Engineer: The target is methylated-DNA--[protein]-cysteine S-methyltransferase, a bacterial DNA repair protein: MNNQEKIWQIVYQIPKGKVASYGQIATLADLPGYARYVGYTMKSLPSDTKLPWHRVVNSQGKISLPRGSVQYQTQKLELEKEGIIFVNEKFSMPKFQWHAS

The starting binder is a nanobody of 124 residues: QVQLVETGGGLVQPGGSLRLSCTASGFLILFYRMNWVRQAPGKGLEWLSLIAPIDGSTSYADSVKGRFTISRDNAKNTLYLQMNSLQPDDTAVYFCARGRLGSKSTDPSDFEHWGQGTQVTVSS

Computed backbone of the complex, before any changes:
Amino acid sequence: MNNQEKIWQIVYQIPKGKVASYGQIATLADLPGYARYVGYTMKSLPSDTKLPWHRVVNSQGKISLPRGSVQYQTQKLELEKEGIIFVNEKFSMPKFQWHAS
Amino acid sequence: QVQLVETGGGLVQPGGSLRLSCTASGFLILFYRMNWVRQAPGKGLEWLSLIAPIDGSTSYADSVKGRFTISRDNAKNTLYLQMNSLQPDDTAVYFCARGRLGSKSTDPSDFEHWGQGTQVTVSS
């Protein structure tokens, strides 16, 4: 299994209503320190591929995209549809972070 | 070390059914567009069907639509082709093939990894 597939497999497993940080995904994929690479692998699949990339966030409980962008608002709406609660453009990582063993 | 291995070919009577399997190793079929292709004696490659990565949506060539069904078992990393109502014109070597990442092409010349094929012969 190549490094991209390791990351895709982890992202595929993130449950609805939960989130994971870039660093968390890298660690779970046995690629510690590869948080930026997780971001690069988000762009490797065709746009019609249905991996739940919207569940990938930074460790501070924020969306990593520019706040004024369409992409930011799209991700926020997808997370809100799944029950994520934003306060001042931030959500609770203790409440919403996926606890993969 | 990507490998695709087709099994399940053989001799079948007209009107019969056969199920082909394609076991993949070195990659996870869940993340790739997977295809079935056949080559009849003396003819070129004919694309038959695909299953899309992740959601598993399917597409079929008109020549097999309604008779053939593509499916997969992600836990076994195995692709299937159920072939019903087989006729002599279905006699061919059948291949599974992995599509190029990022491409939706159904042209066999664009596929990047192939199995060795399995012979299907429809004859009385």

How does it sit on the target?

Analyst: Its three CDR loops cover a target helix and a nearby loop. In CDR1, L28 rests against target M1 and makes a backbone hydrogen bond to E5, L30 lies on target Y12, F31 covers target E5, W8 and Q9, and Y32 hydrogen-bonds to target E5. In CDR2, I54 meets target Y12, T49, K50 and L51, while D55 leans on target K50. In CDR3, L101 touches target W8. Binder R33 and K104 form salt bridges with target D48.

Numbering is sequential along each chain, not by an antibody scheme. All structures and outcomes here are computed rather than measured.

Engineer: With that design as the reference, how would you describe the impact on binding of L to I at position 28 plus P to R at position 53?

Analyst: Strongly negative, by prediction. Binder L28 lies against target M1 and E5, while P53 in CDR2 has no lasting contact. The mutant has no reliable placement, so neither the branching of isoleucine near the backbone nor the bulky arginine can be singled out.

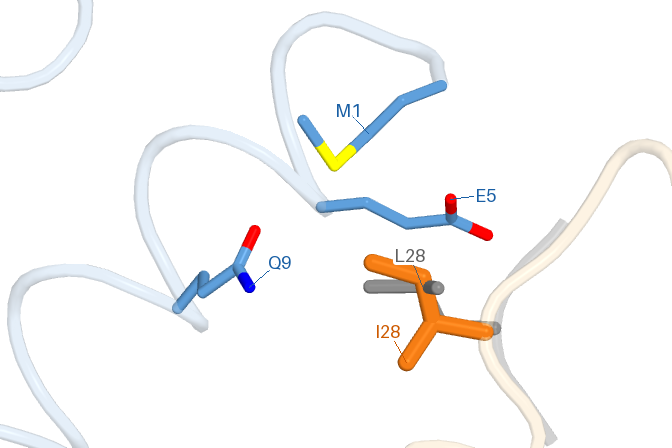
L to I at position 28, with the old side chain gray, the new one orange, and target M1, E5 and Q9 blue. Throughout, dashed lines are the polar contacts of just the one model drawn; the description keeps to bonds found in a majority of the models.

Engineer: Which direction does binding move with P to S at position 53 and G to L at position 102?

Analyst: Downward, in the prediction. Binder G102 only grazes target P46, and the mutant's pose is uncertain. Proline and glycine both influence loop shape, so either substitution might act through the backbone.

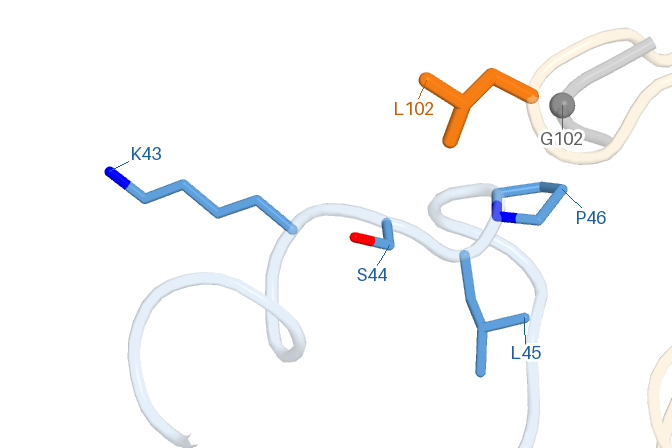
G to L at position 102, beside target K43, S44, L45 and P46.

Engineer: Which way does affinity for the target move with F to Y at position 31?

Analyst: Sharply downward, as modelled. Binder F31 lies across target E5, W8 and Q9, and with tyrosine no dependable pose emerges. The only addition is a hydroxyl, which suggests a site with little tolerance for extra size or polarity.

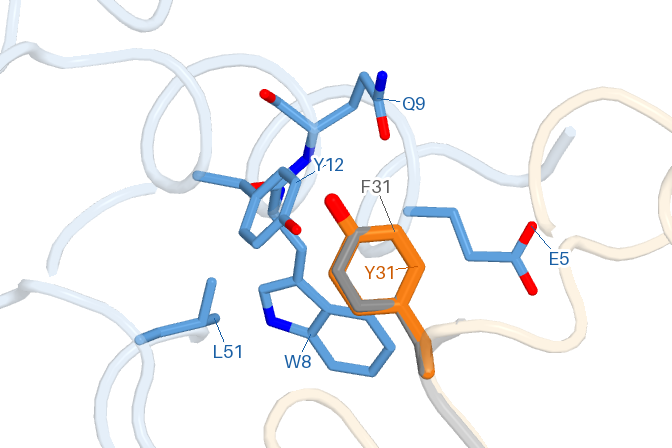
F to Y at position 31, overlaid on the reference pose, with target E5, W8, Q9, Y12 and L51.

Engineer: What is the impact of F to M at position 27?

Analyst: Negligible for predicted binding, so the reference stays. Both side chains merely brush target E5 from CDR1, and the aromatic ring appears dispensable when another hydrophobic group replaces it.

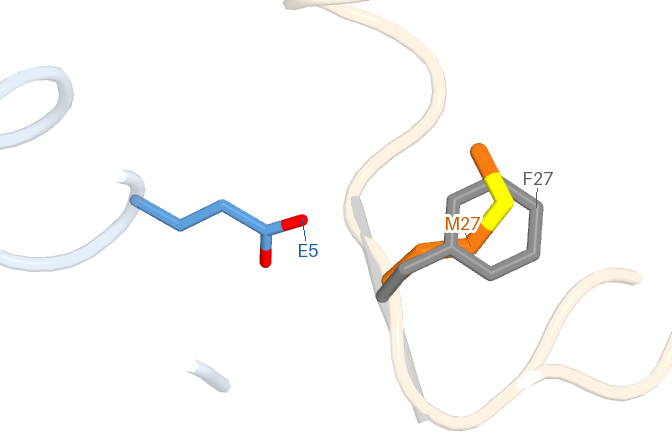
F to M at position 27, near target E5.

Engineer: Where does binding go with Y to L at position 32?

Analyst: Far downward, by prediction. Binder Y32 rests on target E5 and hydrogen-bonds to it. Leucine's side chain cannot make that bond, but the mutant has no trustworthy pose, so this does not establish the missing bond as the cause.

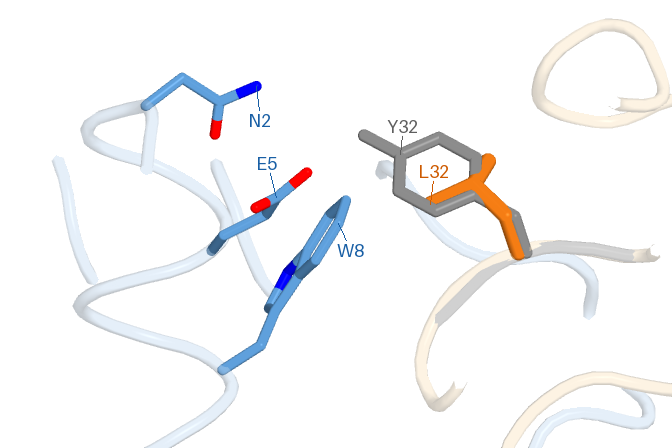
Y to L at position 32, overlaid on the reference pose, with target N2, E5 and W8.

Engineer: And the affinity with F to K at position 27?

Analyst: It is predicted to fall steeply, with no settled pose. The faint contact with target E5 doesn't explain that. Since methionine is tolerated, a hydrophobic residue here may support the shape of CDR1 itself.

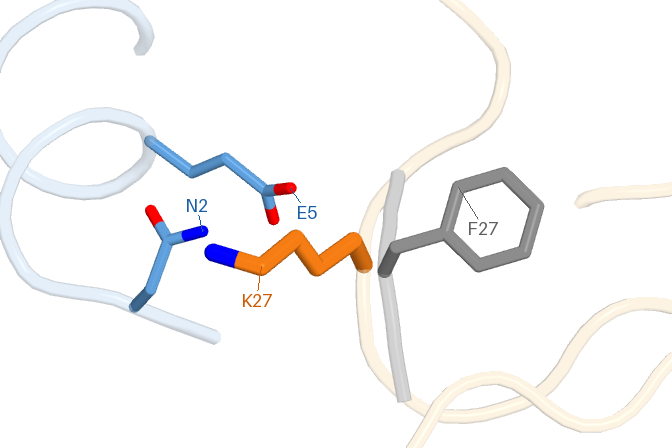
F to K at position 27, overlaid on the reference pose, with target N2 and E5.

Engineer: How would you describe the impact of F to H at position 31 with I to D at position 54?

Analyst: Very negative for modelled binding. Binder F31 covers the target helix, and I54 spans target Y12 and the loop from T49 to L51. The mutant cannot be placed reliably. Both substitutions put polar groups where nonpolar ones pack, and either could be responsible.

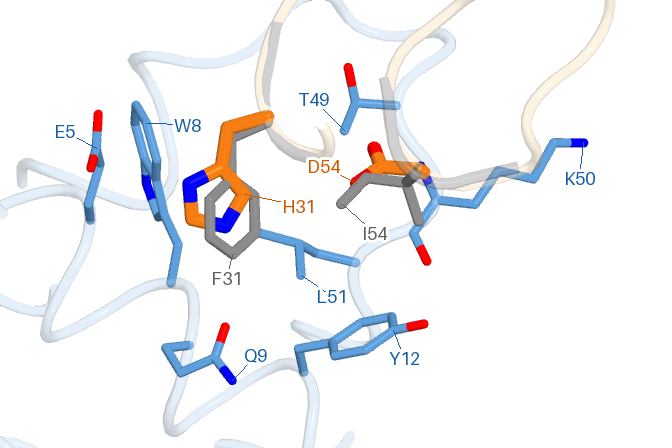
F to H at position 31 and I to D at position 54, overlaid on the reference pose, with target E5, W8, Q9, Y12, T49, K50 and L51.

Engineer: Which direction does binding move with F to D at position 31?

Analyst: Steeply downward, as computed, leaving no clear pose. Aspartate removes the ring that lies against target W8 and would bring a negative charge near target E5. Lost packing and repulsion may both contribute.

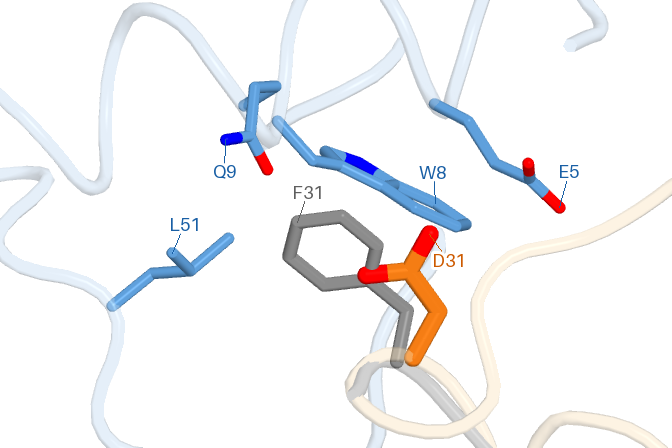
F to D at position 31, overlaid on the reference pose, with target E5, W8, Q9 and L51.

Engineer: Which way does affinity go with L to T at position 30?

Analyst: A long way down, by prediction. Binder L30 sits against target Y12, whereas the mutant's placement is unresolved. Threonine is shorter and more polar, and probably covers that aromatic ring poorly.

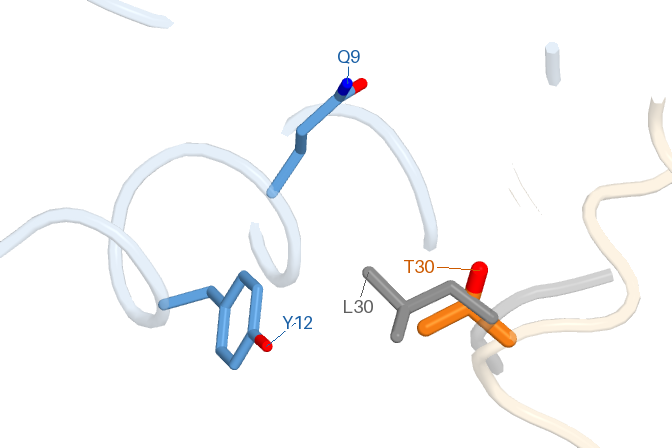
L to T at position 30, beside target Q9 and Y12.

Engineer: What impact does L to I at position 30 have?

Analyst: A negative one on expected binding. Isoleucine still meets target Y12, but the salt bridge from binder K104 to target D48 disappears. Moving the side chain's branch point may shift the binder enough to disturb a contact made by another loop.

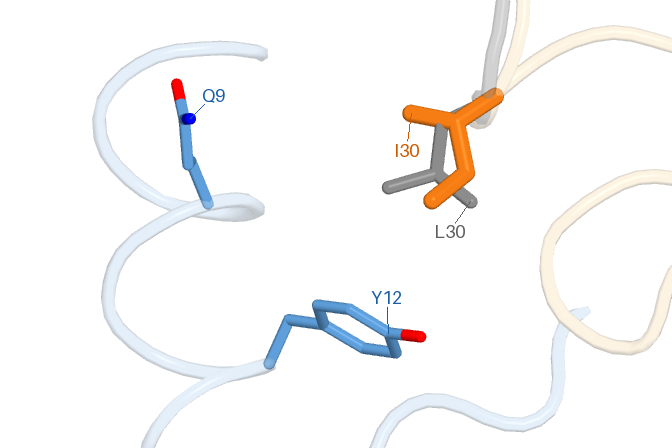
L to I at position 30, beside target Q9 and Y12.

Engineer: Where does binding move with F to H at position 27 and I to E at position 54?

Analyst: Sharply downward, in the prediction, with no convincing pose. Glutamate would put a charge where binder I54 nestles against target Y12 and L51. Histidine also makes position 27 more polar, so the causes cannot be separated.

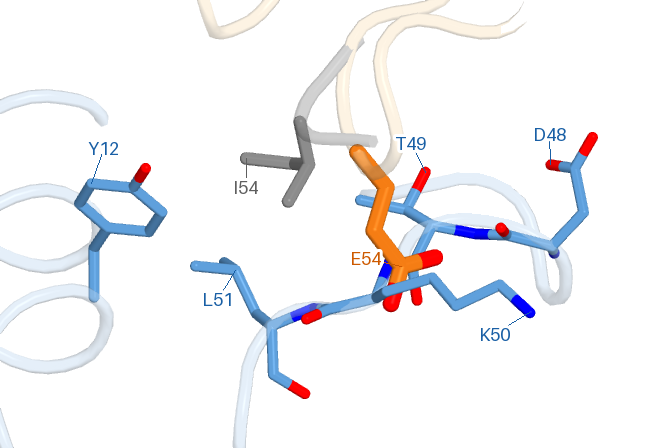
I to E at position 54, overlaid on the reference pose, with target Y12, D48, T49, K50 and L51.

Engineer: Which direction does affinity move with Y to R at position 32 and P to E at position 53?

Analyst: Upward, as predicted, and this mutant becomes the reference. Neither new residue holds a steady contact with the target. The hydrogen bond from binder Y32 is gone, F31 no longer rests on target E5, and K104 loses its packing against target D48 while keeping the salt bridge. These contacts don't explain the gain. It might come from loop shape or electrostatics, and neither substitution can take the credit alone.

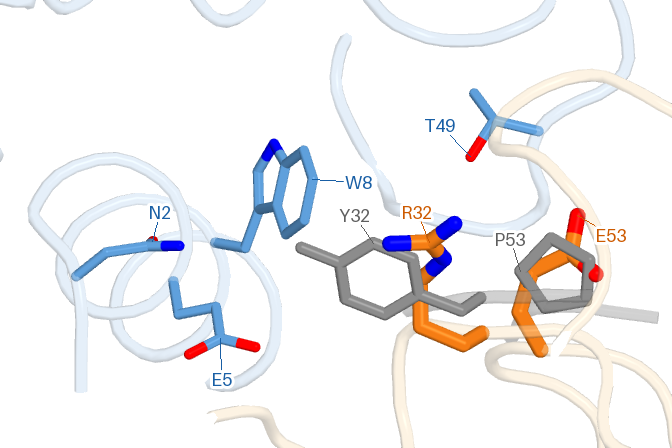
Y to R at position 32 and P to E at position 53, with target N2, E5, W8 and T49.

Engineer: With R32 and E53 carried forward, what is the impact of L to N at position 28 plus D to Y at position 55?

Analyst: Strongly negative for predicted binding. In the reference, binder L28 lies against target M1 and E5, and D55 against target K50. The mutant has no dependable pose. Losing leucine's nonpolar surface could matter, as could replacing a small acid beside a lysine with a large ring.

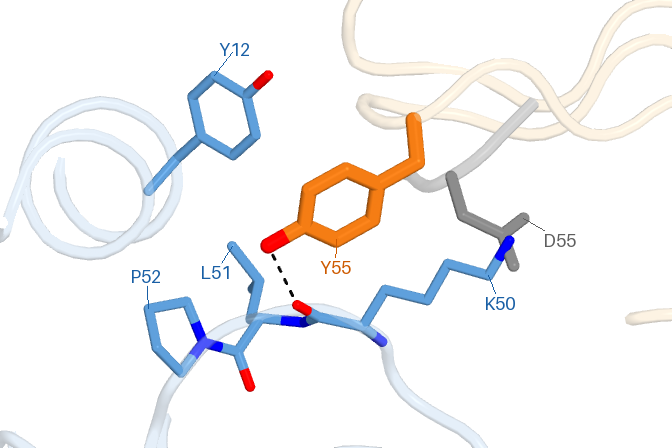
D to Y at position 55, with target Y12, K50, L51 and P52.

Engineer: Which way does binding go with I to Q at position 54 and K to N at position 104?

Analyst: Far downward, as modelled, and the placement becomes uncertain. Glutamine brings a polar amide to the site formed by target Y12, K50 and L51, while neutral asparagine cannot keep the salt bridge to target D48. Either might account for the drop.

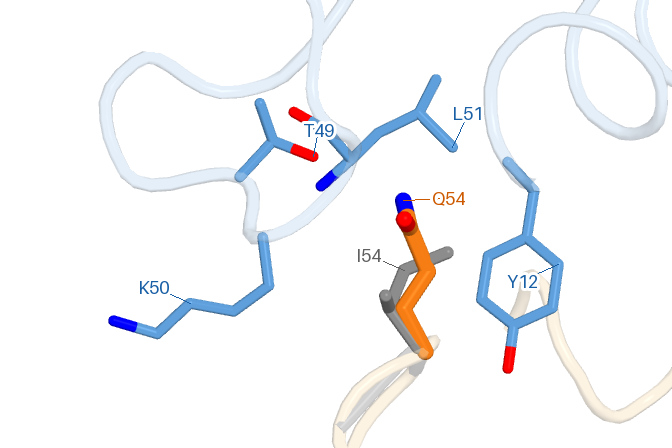
I to Q at position 54, overlaid on the reference pose, with target Y12, T49, K50 and L51.

Engineer: Where does affinity move with L to F at position 30?

Analyst: Steeply downward, by prediction. Leucine's contact with target Y12 gives way to an unresolved pose. With threonine and isoleucine also faring worse, the site seems to need leucine's particular shape as well as its hydrophobicity.

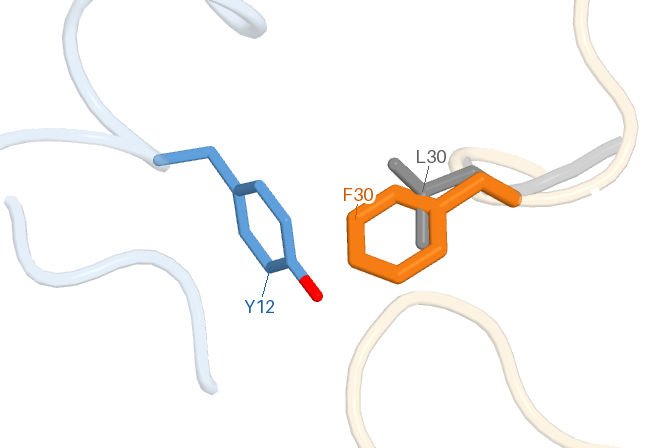
L to F at position 30, overlaid on the reference pose, with target Y12.

Engineer: How would you describe the impact of D to T at position 55 with K to S at position 104?

Analyst: Very negative for computed binding, with no reliable pose. Binder D55 sits by target K50, and binder K104 pairs with target D48. Removing these complementary charges plausibly loosens the hold on that target loop, though each one's share is unknown.

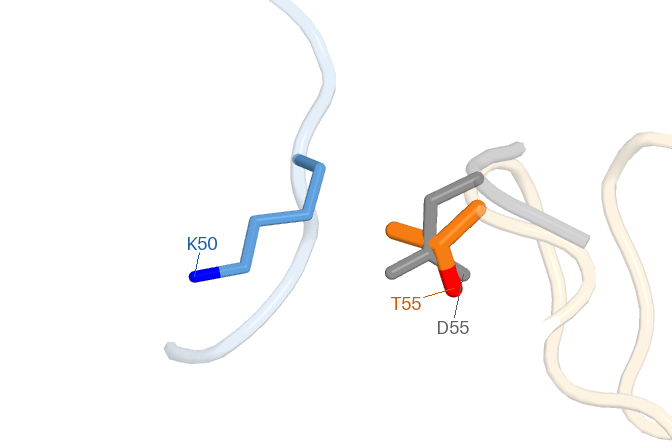
D to T at position 55, beside target K50.

Engineer: Which direction does binding take with F to V at position 31 and K to H at position 104?

Analyst: It is expected to drop greatly, and the mutant cannot be placed with confidence. Valine offers less surface than phenylalanine to target W8 and Q9, and mostly neutral histidine is a poor salt bridge partner for target D48. Both may contribute.

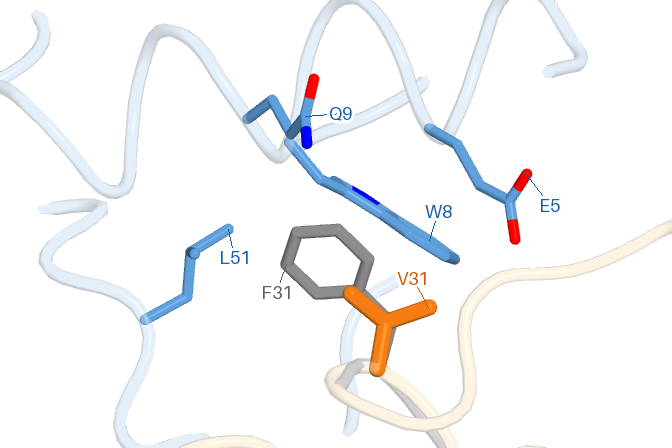
F to V at position 31, overlaid on the reference pose, with target E5, W8, Q9 and L51.

Engineer: Which way does affinity move with L to F at position 101?

Analyst: Upward, in the prediction, making this the new reference. Binder L101 touches target W8; phenylalanine keeps that contact and also reaches target P46. Aromatic rings pack well against tryptophan and proline, so the wider coverage probably explains the gain.

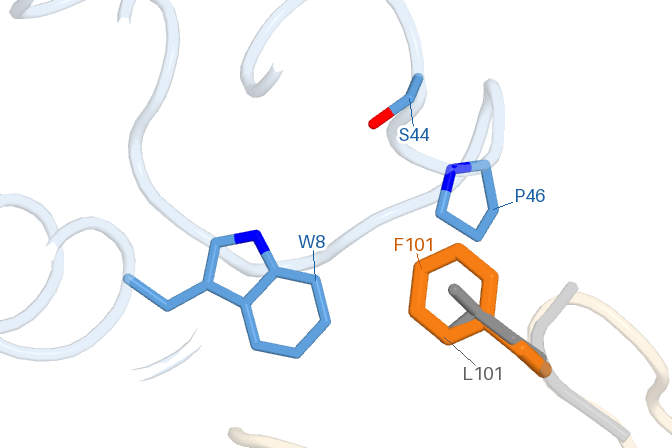
L to F at position 101, with target W8, S44 and P46.

Engineer: Which design is best overall?

Analyst: The one carrying R32, E53 and F101. It is predicted to bind far better than the start, with a confidently modelled interface. Its sequence is: QVQLVETGGGLVQPGGSLRLSCTASGFLILFRRMNWVRQAPGKGLEWLSLIAEIDGSTSYADSVKGRFTISRDNAKNTLYLQMNSLQPDDTAVYFCARGRFGSKSTDPSDFEHWGQGTQVTVSS

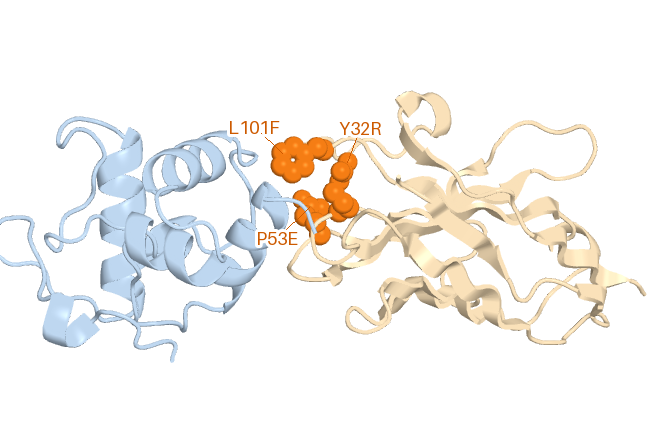
The whole final complex, with the target pale blue, the binder pale orange, and side chains that differ from the start as orange spheres.

Engineer: So what does this target want from a binder?

Analyst: The predictions favor closely fitted hydrophobic side chains with complementary charges alongside. In CDR1, that means L28 against target M1 and E5, with its backbone hydrogen bond, L30 on target Y12, and F31 on target W8 and Q9. In CDR3, they prefer phenylalanine at 101, spanning target W8 and P46. They also favor keeping I54 against target Y12, K50 and L51, D55 by target K50, and K104 paired with target D48, although positions 28, 54, 55 and 104 change only in double mutants. R32 and E53 are favored as a pair, despite making no steady contact.

The binder changes to avoid are reshaping L30, replacing F31 with something more polar, even tyrosine, and probably making position 54 polar or removing the charge at 104. Leucine at 32 is also disfavored, as is lysine at 27, where methionine is tolerated.